# Fitting a helical minibinder to a sheet on a minor capsid protein

An exposed β-sheet poses an awkward problem for recognition: its small nonpolar patches lie among amides, charged groups and backbone atoms that are content to remain in water. A binder must cover the former without stranding the latter. Here the sheet and its neighbouring loops belong to a minor capsid protein from Eubacterium, and the binder is a two-helix design of 63 residues.

Target sequence: MENDLIAYIAEHVPALKDKIKPVYTSELEQPSMVYGTTPMTTGVVNQTQLNLKILAKDYDACKAMIDAVICALDMSSDMTYRLYRGIRFRATLAGGGEPVAPEAGGSEYFEATLYFIINWRKRNVTG

Starting binder: SDDDDDDDEAELALYDRVYEQTHEQYQQVLRELGPSVTSDEGWQELLRLYQRIFHSVLAELRS

The predicted pose of the binder on its target:
Amino acid sequence: MENDLIAYIAEHVPALKDKIKPVYTSELEQPSMVYGTTPMTTGVVNQTQLNLKILAKDYDACKAMIDAVICALDMSSDMTYRLYRGIRFRATLAGGGEPVAPEAGGSEYFEATLYFIINWRKRNVTG
Amino acid sequence: SDDDDDDDEAELALYDRVYEQTHEQYQQVLRELGPSVTSDEGWQELLRLYQRIFHSVLAELRS
């Protein structure tokens, strides 16, 4: 499921292609986005929290990436599930989206976190 | 076999309704509390509230 979601994001936000890393990666040279997931509910339809941390050189770049990711992934106004690779899913923005300037003595990047709730299930094998 | 397909569709339709209503109620929470959230811990609290809303709506619509 995680790999399918990240592939979906990269397909719909080409600027992020090859620049999305999991939160546990040790290769930190220059990711534009770091992701993590937390299960919320399991059942007929699964619900997973997807956290996306955007890293950008300045405020405008951060805002542009926030807007692009929301445009690609936020399905709040459209109740249609997407069929993508091994899953059927719908994503809804649940919070975040405020850029935070770098702290003195810390990171040189503006950061923003987007919290999405993903409603998903595995696609049935065609028989 | 036909019965199994109908049950799955009904359950999925129920979940769609639950998610729609949960989203609507949660949007009110976001409008009221979202501007004041400045930390990951604050967002985690709101996401736990989302889960409580979801389970409440699910229970209501199953009854």

All structures and effects on binding described here are computed, not measured at the bench.

Each variant is compared with the parent sequence, the best design up to that point. Residues belong to the binder unless labelled as the target's.

## Y50E/F54L

On helix 2, Y50 hydrogen-bonds to target Q47 and rests against target I117, while F54 grazes target T41 and Q47. Replacing them with glutamate and leucine puts the variant far behind in the prediction. No reliable pose emerges, so its contacts are unknown. Losing two rings and placing a carboxylate near nonpolar surface may both contribute.

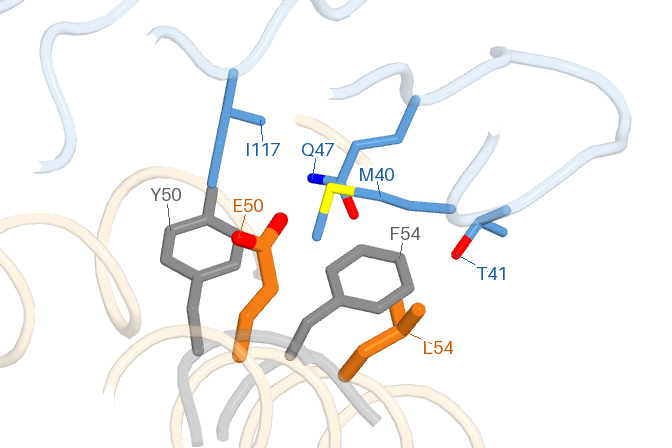
Y50E/F54L laid onto the parent's pose, with old side chains gray, new ones orange, and target M40, T41, Q47 and I117 blue. Here and below, any dashes link polar atoms that lie close in one sampled model; a bond that most other predictions lack is treated as absent in the text.

## L12I/Y19F

On helix 1, L12 touches target V44 and R121, and Y19 touches target V45 and N119. With isoleucine and phenylalanine in their places, predicted affinity rises, and both enter the parent sequence. The old contacts persist, I12 adds target V45, F19 adds target Q47, and E20 gains a salt bridge to target R90. Closer nonpolar packing is a plausible cause, though neither mutation can be credited alone.

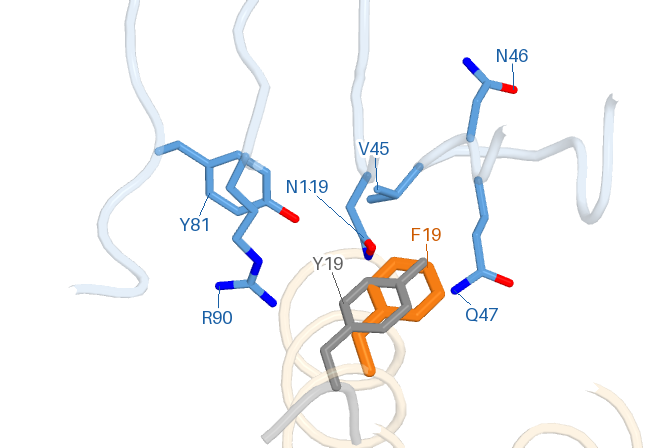
Y19F beside target V45, Q47, R90 and N119.

## Y15V/F19Y

Y15, which leans on target V45, becomes valine, and F19, against target V45, Q47 and N119, regains its hydroxyl. The prediction is essentially unchanged, and the parent sequence stays. V15 still reaches target V45, and Y19 adds a hydrogen bond to that residue's backbone. The bond may only repay the cost of taking the hydroxyl out of water.

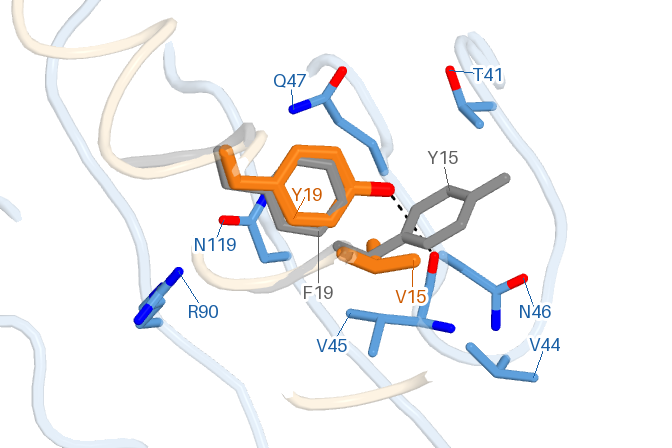
Y15V/F19Y near target V44, V45, Q47 and N119.

## F19L

Leucine replaces the ring that spans target V45, Q47 and N119. This mutation is expected to hurt and is dropped. Of those three partners, L19 keeps only target N119, and the salt bridge from E20 also disappears. Nonpolar character alone seems insufficient here without the breadth of a ring.

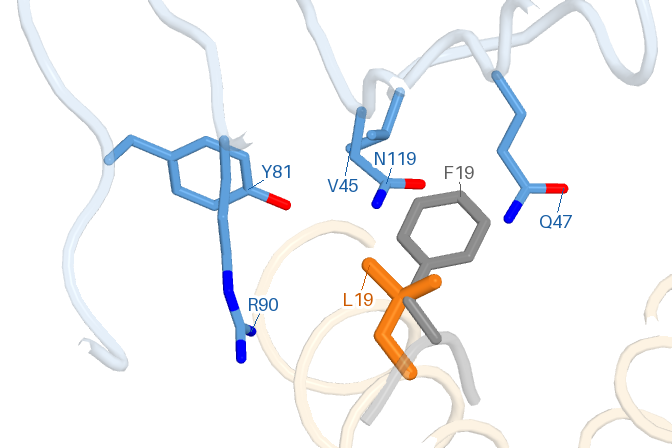
F19L with target V45, Q47 and N119.

## Y50I/Q51V

Two β-branched residues replace Y50, which contacts target M40 and I117 and bonds to target Q47, and Q51, which touches target M40. The variant comes out level in the prediction and is not kept. I50 preserves the packing without the hydrogen bond, and V51 meets target M40 and T41. The tyrosine's bond appears dispensable in this combination.

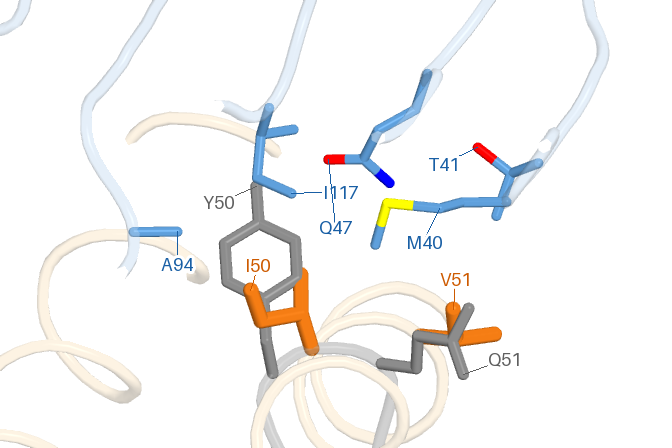
Y50I/Q51V facing target M40, T41, Q47 and I117.

## F19E/Y50I

Glutamate takes the place of F19 against target V45, Q47 and N119, and isoleucine that of Y50 against target M40, Q47 and I117. Predicted affinity falls steeply. E19 forms a salt bridge with target R90 and a hydrogen bond with target N119, but the binder shifts and I50 only brushes target I117. Since Y50I is tolerated alongside Q51V, suspicion rests on F19E, whose polar bonds probably cannot replace the ring's packing.

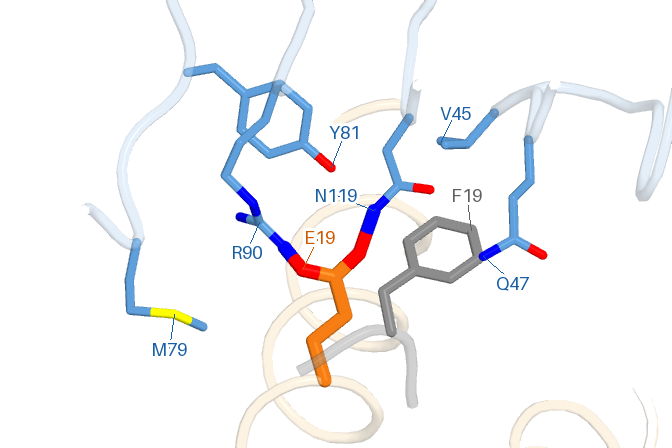
F19E among target V45, Q47, R90 and N119.

## D8L/Y26F

On helix 1, D8 touches target V44, while Y26 lies against target A94 and hydrogen-bonds to its backbone. Changing them to leucine and phenylalanine is expected to hurt badly. Both new residues keep the packing, but the backbone bond is gone, as are the salt bridges from D16 and E20 to target R90. The missing hydroxyl may leave a backbone group covered yet unpaired, although D8L could share the blame.

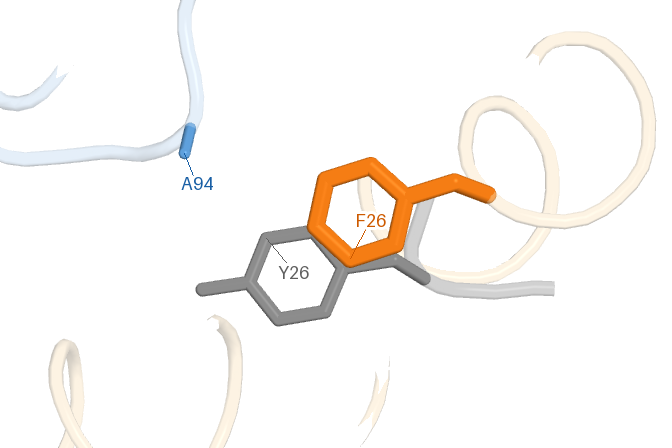
Y26F next to target A94.

## Y50R

Arginine replaces the tyrosine that touches target M40 and I117 and bonds to target Q47. The variant comes out ahead in the prediction and becomes the parent sequence. R50 keeps the contacts with target Q47 and I117, and Q51 gains its own hydrogen bond to target Q47. Arginine probably suits this mixed patch by offering a nonpolar stem and a flexible tip rich in hydrogen-bond donors.

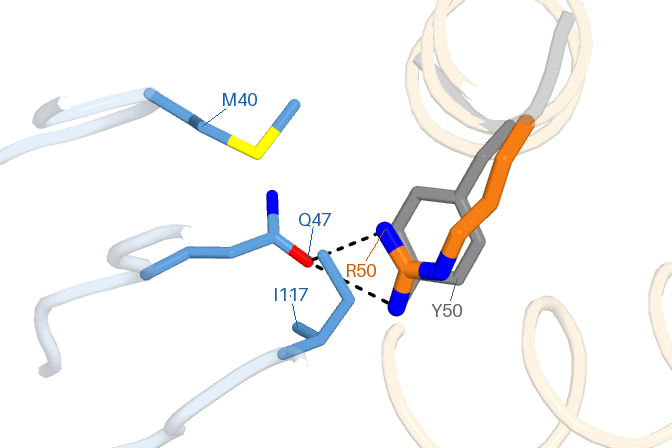
Y50R with target M40, Q47 and I117.

## W43L/Q51N

Two helix 2 residues shrink: W43, which covers target G95, G96 and Y115, and Q51, which touches target M40 and bonds to target Q47. Predicted affinity falls. L43 retains the same neighbours, whereas N51 loses the bond and hardly reaches target M40. Either the shorter amide or thinner coverage of the glycines could be responsible.

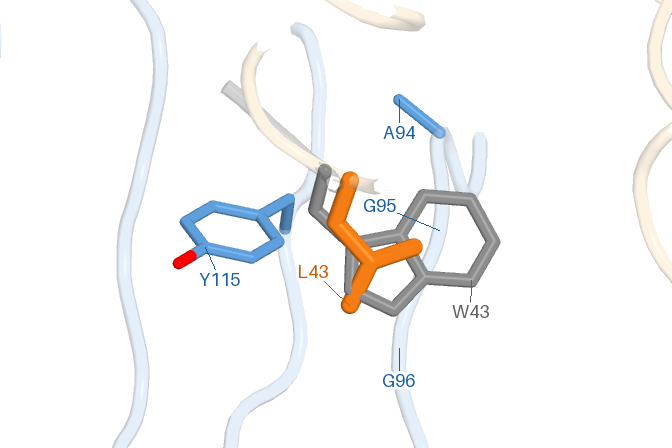
W43L over target G95, G96 and Y115.

## F19Q/R50Y

F19, beside target V45, Q47 and N119, becomes glutamine, and R50, on target Q47 and I117, reverts to tyrosine. In the prediction, the pair comes out behind. Q19 bonds to target R90 and touches target N119, while Y50 meets target M40 and I117 without bonding to target Q47. Undoing Y50R may explain the loss, with the missing ring at position 19 a possible further cost.

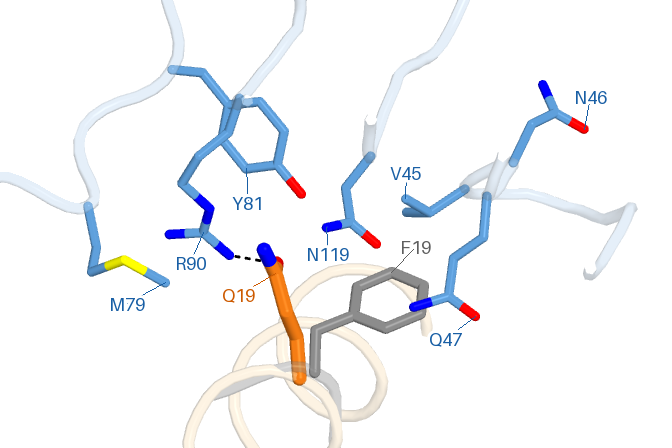
F19Q near target V45, Q47, R90 and N119.

## E11M/W43H

Methionine replaces E11, next to target V44, and histidine replaces W43, over target G95, G96 and Y115. Together they are expected to hurt. M11 keeps its partner, but H43 reaches only target Y115. Glycines expose flat backbone that a broad indole can cover, so the smaller ring is the likelier cause.

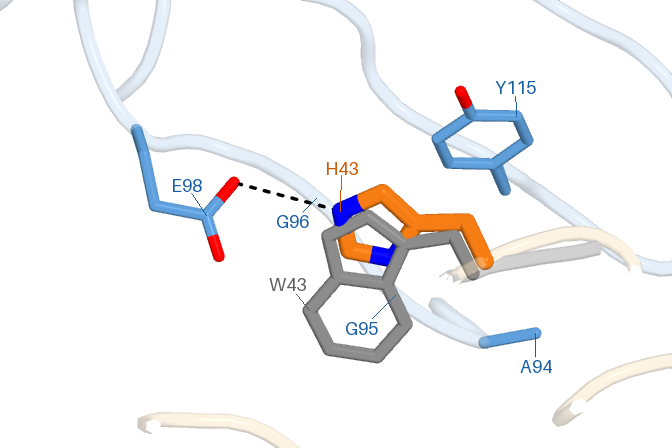
W43H beside target G95, G96 and Y115.

## Q21L/V57I

Neither Q21 on helix 1 nor V57 on helix 2 has a lasting contact with the target. With leucine and isoleucine there, predicted affinity rises, and both join the parent sequence. The new residues also stay off the target, but F19 leaves target V45 for target M79 and R90, and D16 gains a backbone hydrogen bond with target R90. Direct contacts do not explain the gain; steadier or differently packed helices might.

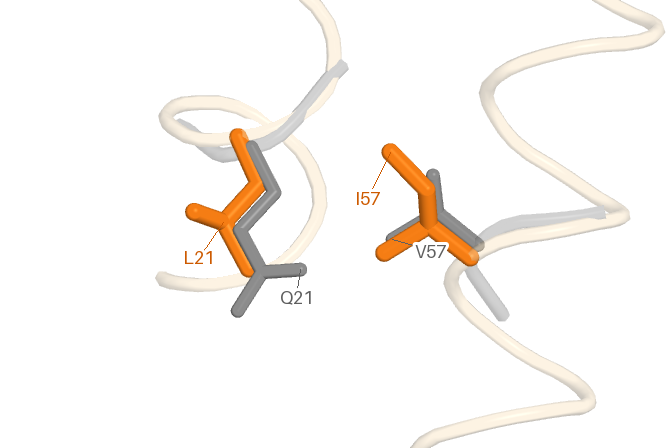
Q21L/V57I, with no target residue close enough to draw.

## D3N

D3, in the acidic N-terminal stretch, has no regular partner on the target. Turning it into asparagine leaves predicted affinity about the same, and the parent sequence stands. N3 is equally unengaged, suggesting that this single charge matters little.

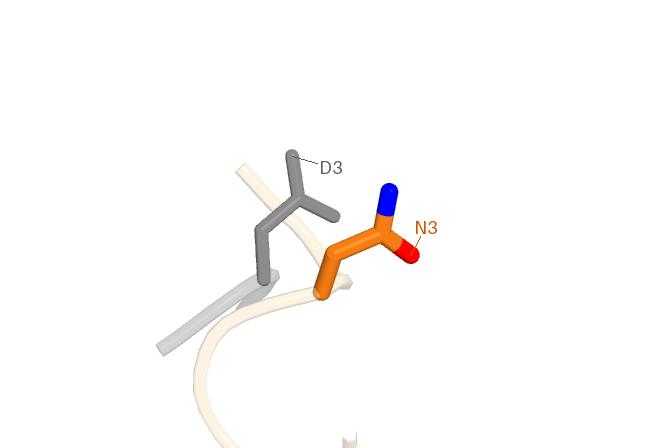
D3N, with no target residue in range.

## S36G

S36, at the end of helix 1, makes no persistent target contact and becomes glycine. The prediction scarcely moves, so serine is retained. G36 also stays clear of the target, and extra flexibility seems tolerable near the turn between helices.

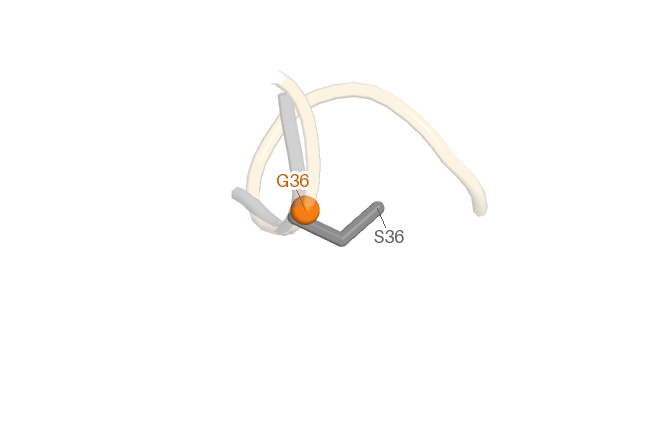
S36G, with no target residue nearby.

## E20R/H23N

On helix 1, E20 forms a salt bridge with target R90, while H23 bonds to target S76 and touches target M79 and T92. Arginine and asparagine at these positions come out behind in the prediction. R20 settles against target M79, N23 only skims target R90 and T92, and D16 loses its salt bridge too. Charge repulsion and the loss of histidine's contacts are both reasonable explanations.

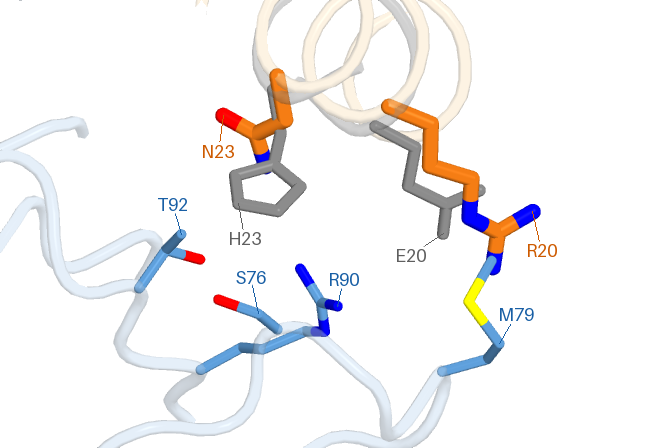
E20R/H23N with target S76, M79, R90 and T92.

## D3N/D4Y

Two aspartates with no stable hold on the target become asparagine and tyrosine. Predicted affinity falls, although neither replacement engages the target. Because D3N alone is neutral, D4Y is the likelier cause, but the contacts offer no clear mechanism.

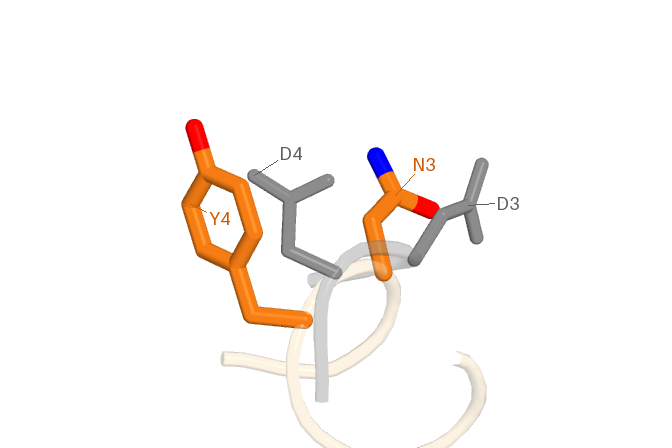
D3N/D4Y, with no target residue close enough to show.

## D4Y/E24R

Tyrosine at position 4 now accompanies arginine at position 24, replacing two helix 1 acids that lack consistent target contacts. The combination is expected to hurt. Y4 touches and hydrogen-bonds to target R121, and R24 finds no partner, while D16 loses its bonds to target R90. A less acidic helix may suit this arginine-bearing surface less well.

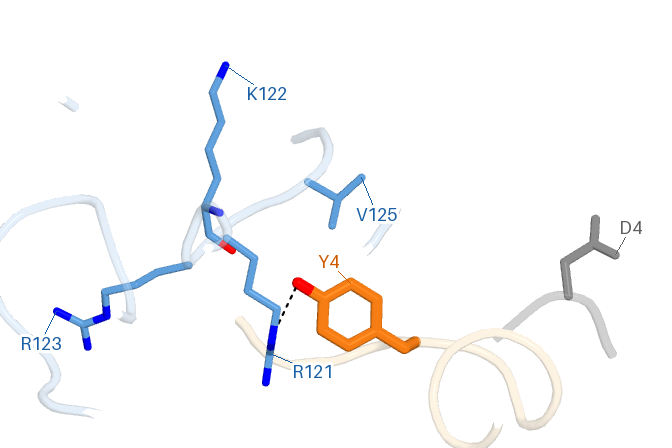
D4Y near target R121, K122 and R123, with the old binder laid onto the new pose.

## D3N/Y15N

Asparagine replaces both the unengaged D3 and Y15, which rests on target V45. The variant ties with the parent sequence in the prediction and is not adopted. N15 still touches target V45, and D8 picks up target V44. As with Y15V, position 15 appears to manage without a ring.

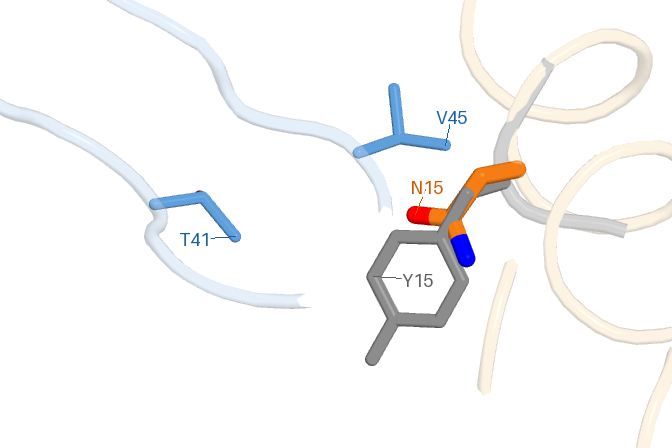
Y15N beside target T41 and V45.

## Y26L/L47I

Leucine replaces Y26, which covers target A94 and bonds to its backbone, and isoleucine replaces L47, against target Q49 and Y115. Predicted affinity falls sharply. L26 loses hold of the target, I47 touches target M40, Q49 and I117, and D16 gives up its bonds to target R90. Both variants lacking Y26 fare very poorly, which points to its backbone bond, though neither isolates it.

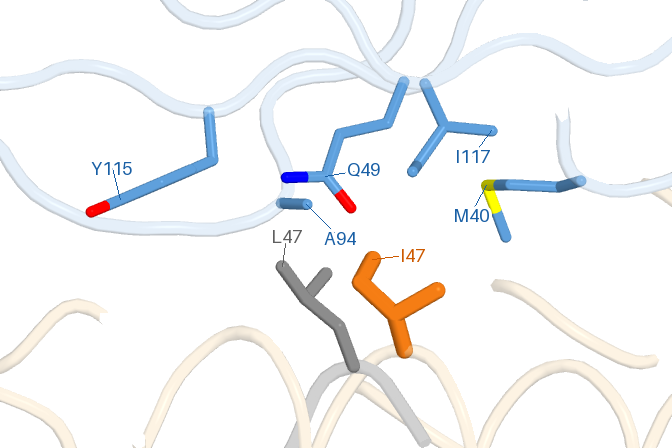
L47I among target M40, Q49, Y115 and I117.

## L12I/Y19F/Q21L/Y50R/V57I

The best design carries these five mutations. It comes out far ahead of the starting binder in the prediction, with a confidently modelled interface.

Final binder: SDDDDDDDEAEIALYDRVFELTHEQYQQVLRELGPSVTSDEGWQELLRLRQRIFHSILAELRS

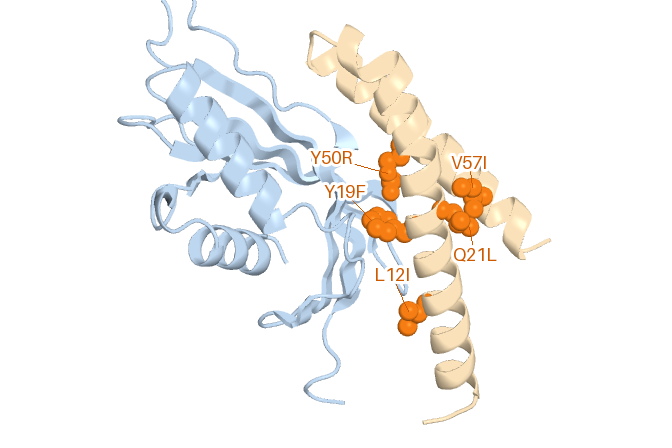
The final complex, with the target pale blue, the binder pale orange and the mutated side chains as orange spheres.

## What the target asks of a binder

The predictions favor an aromatic ring at position 19, where phenylalanine finally lies among target Q47, M79, R90, T92, I117 and N119, and arginine at position 50, spanning target Q47 and I117. Single mutations support both choices.

Paired mutations suggest keeping Y26 for the backbone of target A94, W43 over target G95 and G96, and H23 near target S76. The modelled interface also places I12 against target V44 and V45, and the acids D16 and E20 against target R90. Away from the target, L21 and I57 are favored together, while positions 3, 15 and 36 tolerate the changes tried.

The predictions argue against smaller or charged replacements for F19, shrinking W43, removing the hydroxyl of Y26, putting tyrosine at position 4, and pairing Y50E with F54L. Variants that turn helix 1 acids into arginines also fall behind. Overall, they favor broad rings on the sheet, with polar groups placed where a partner is already within reach.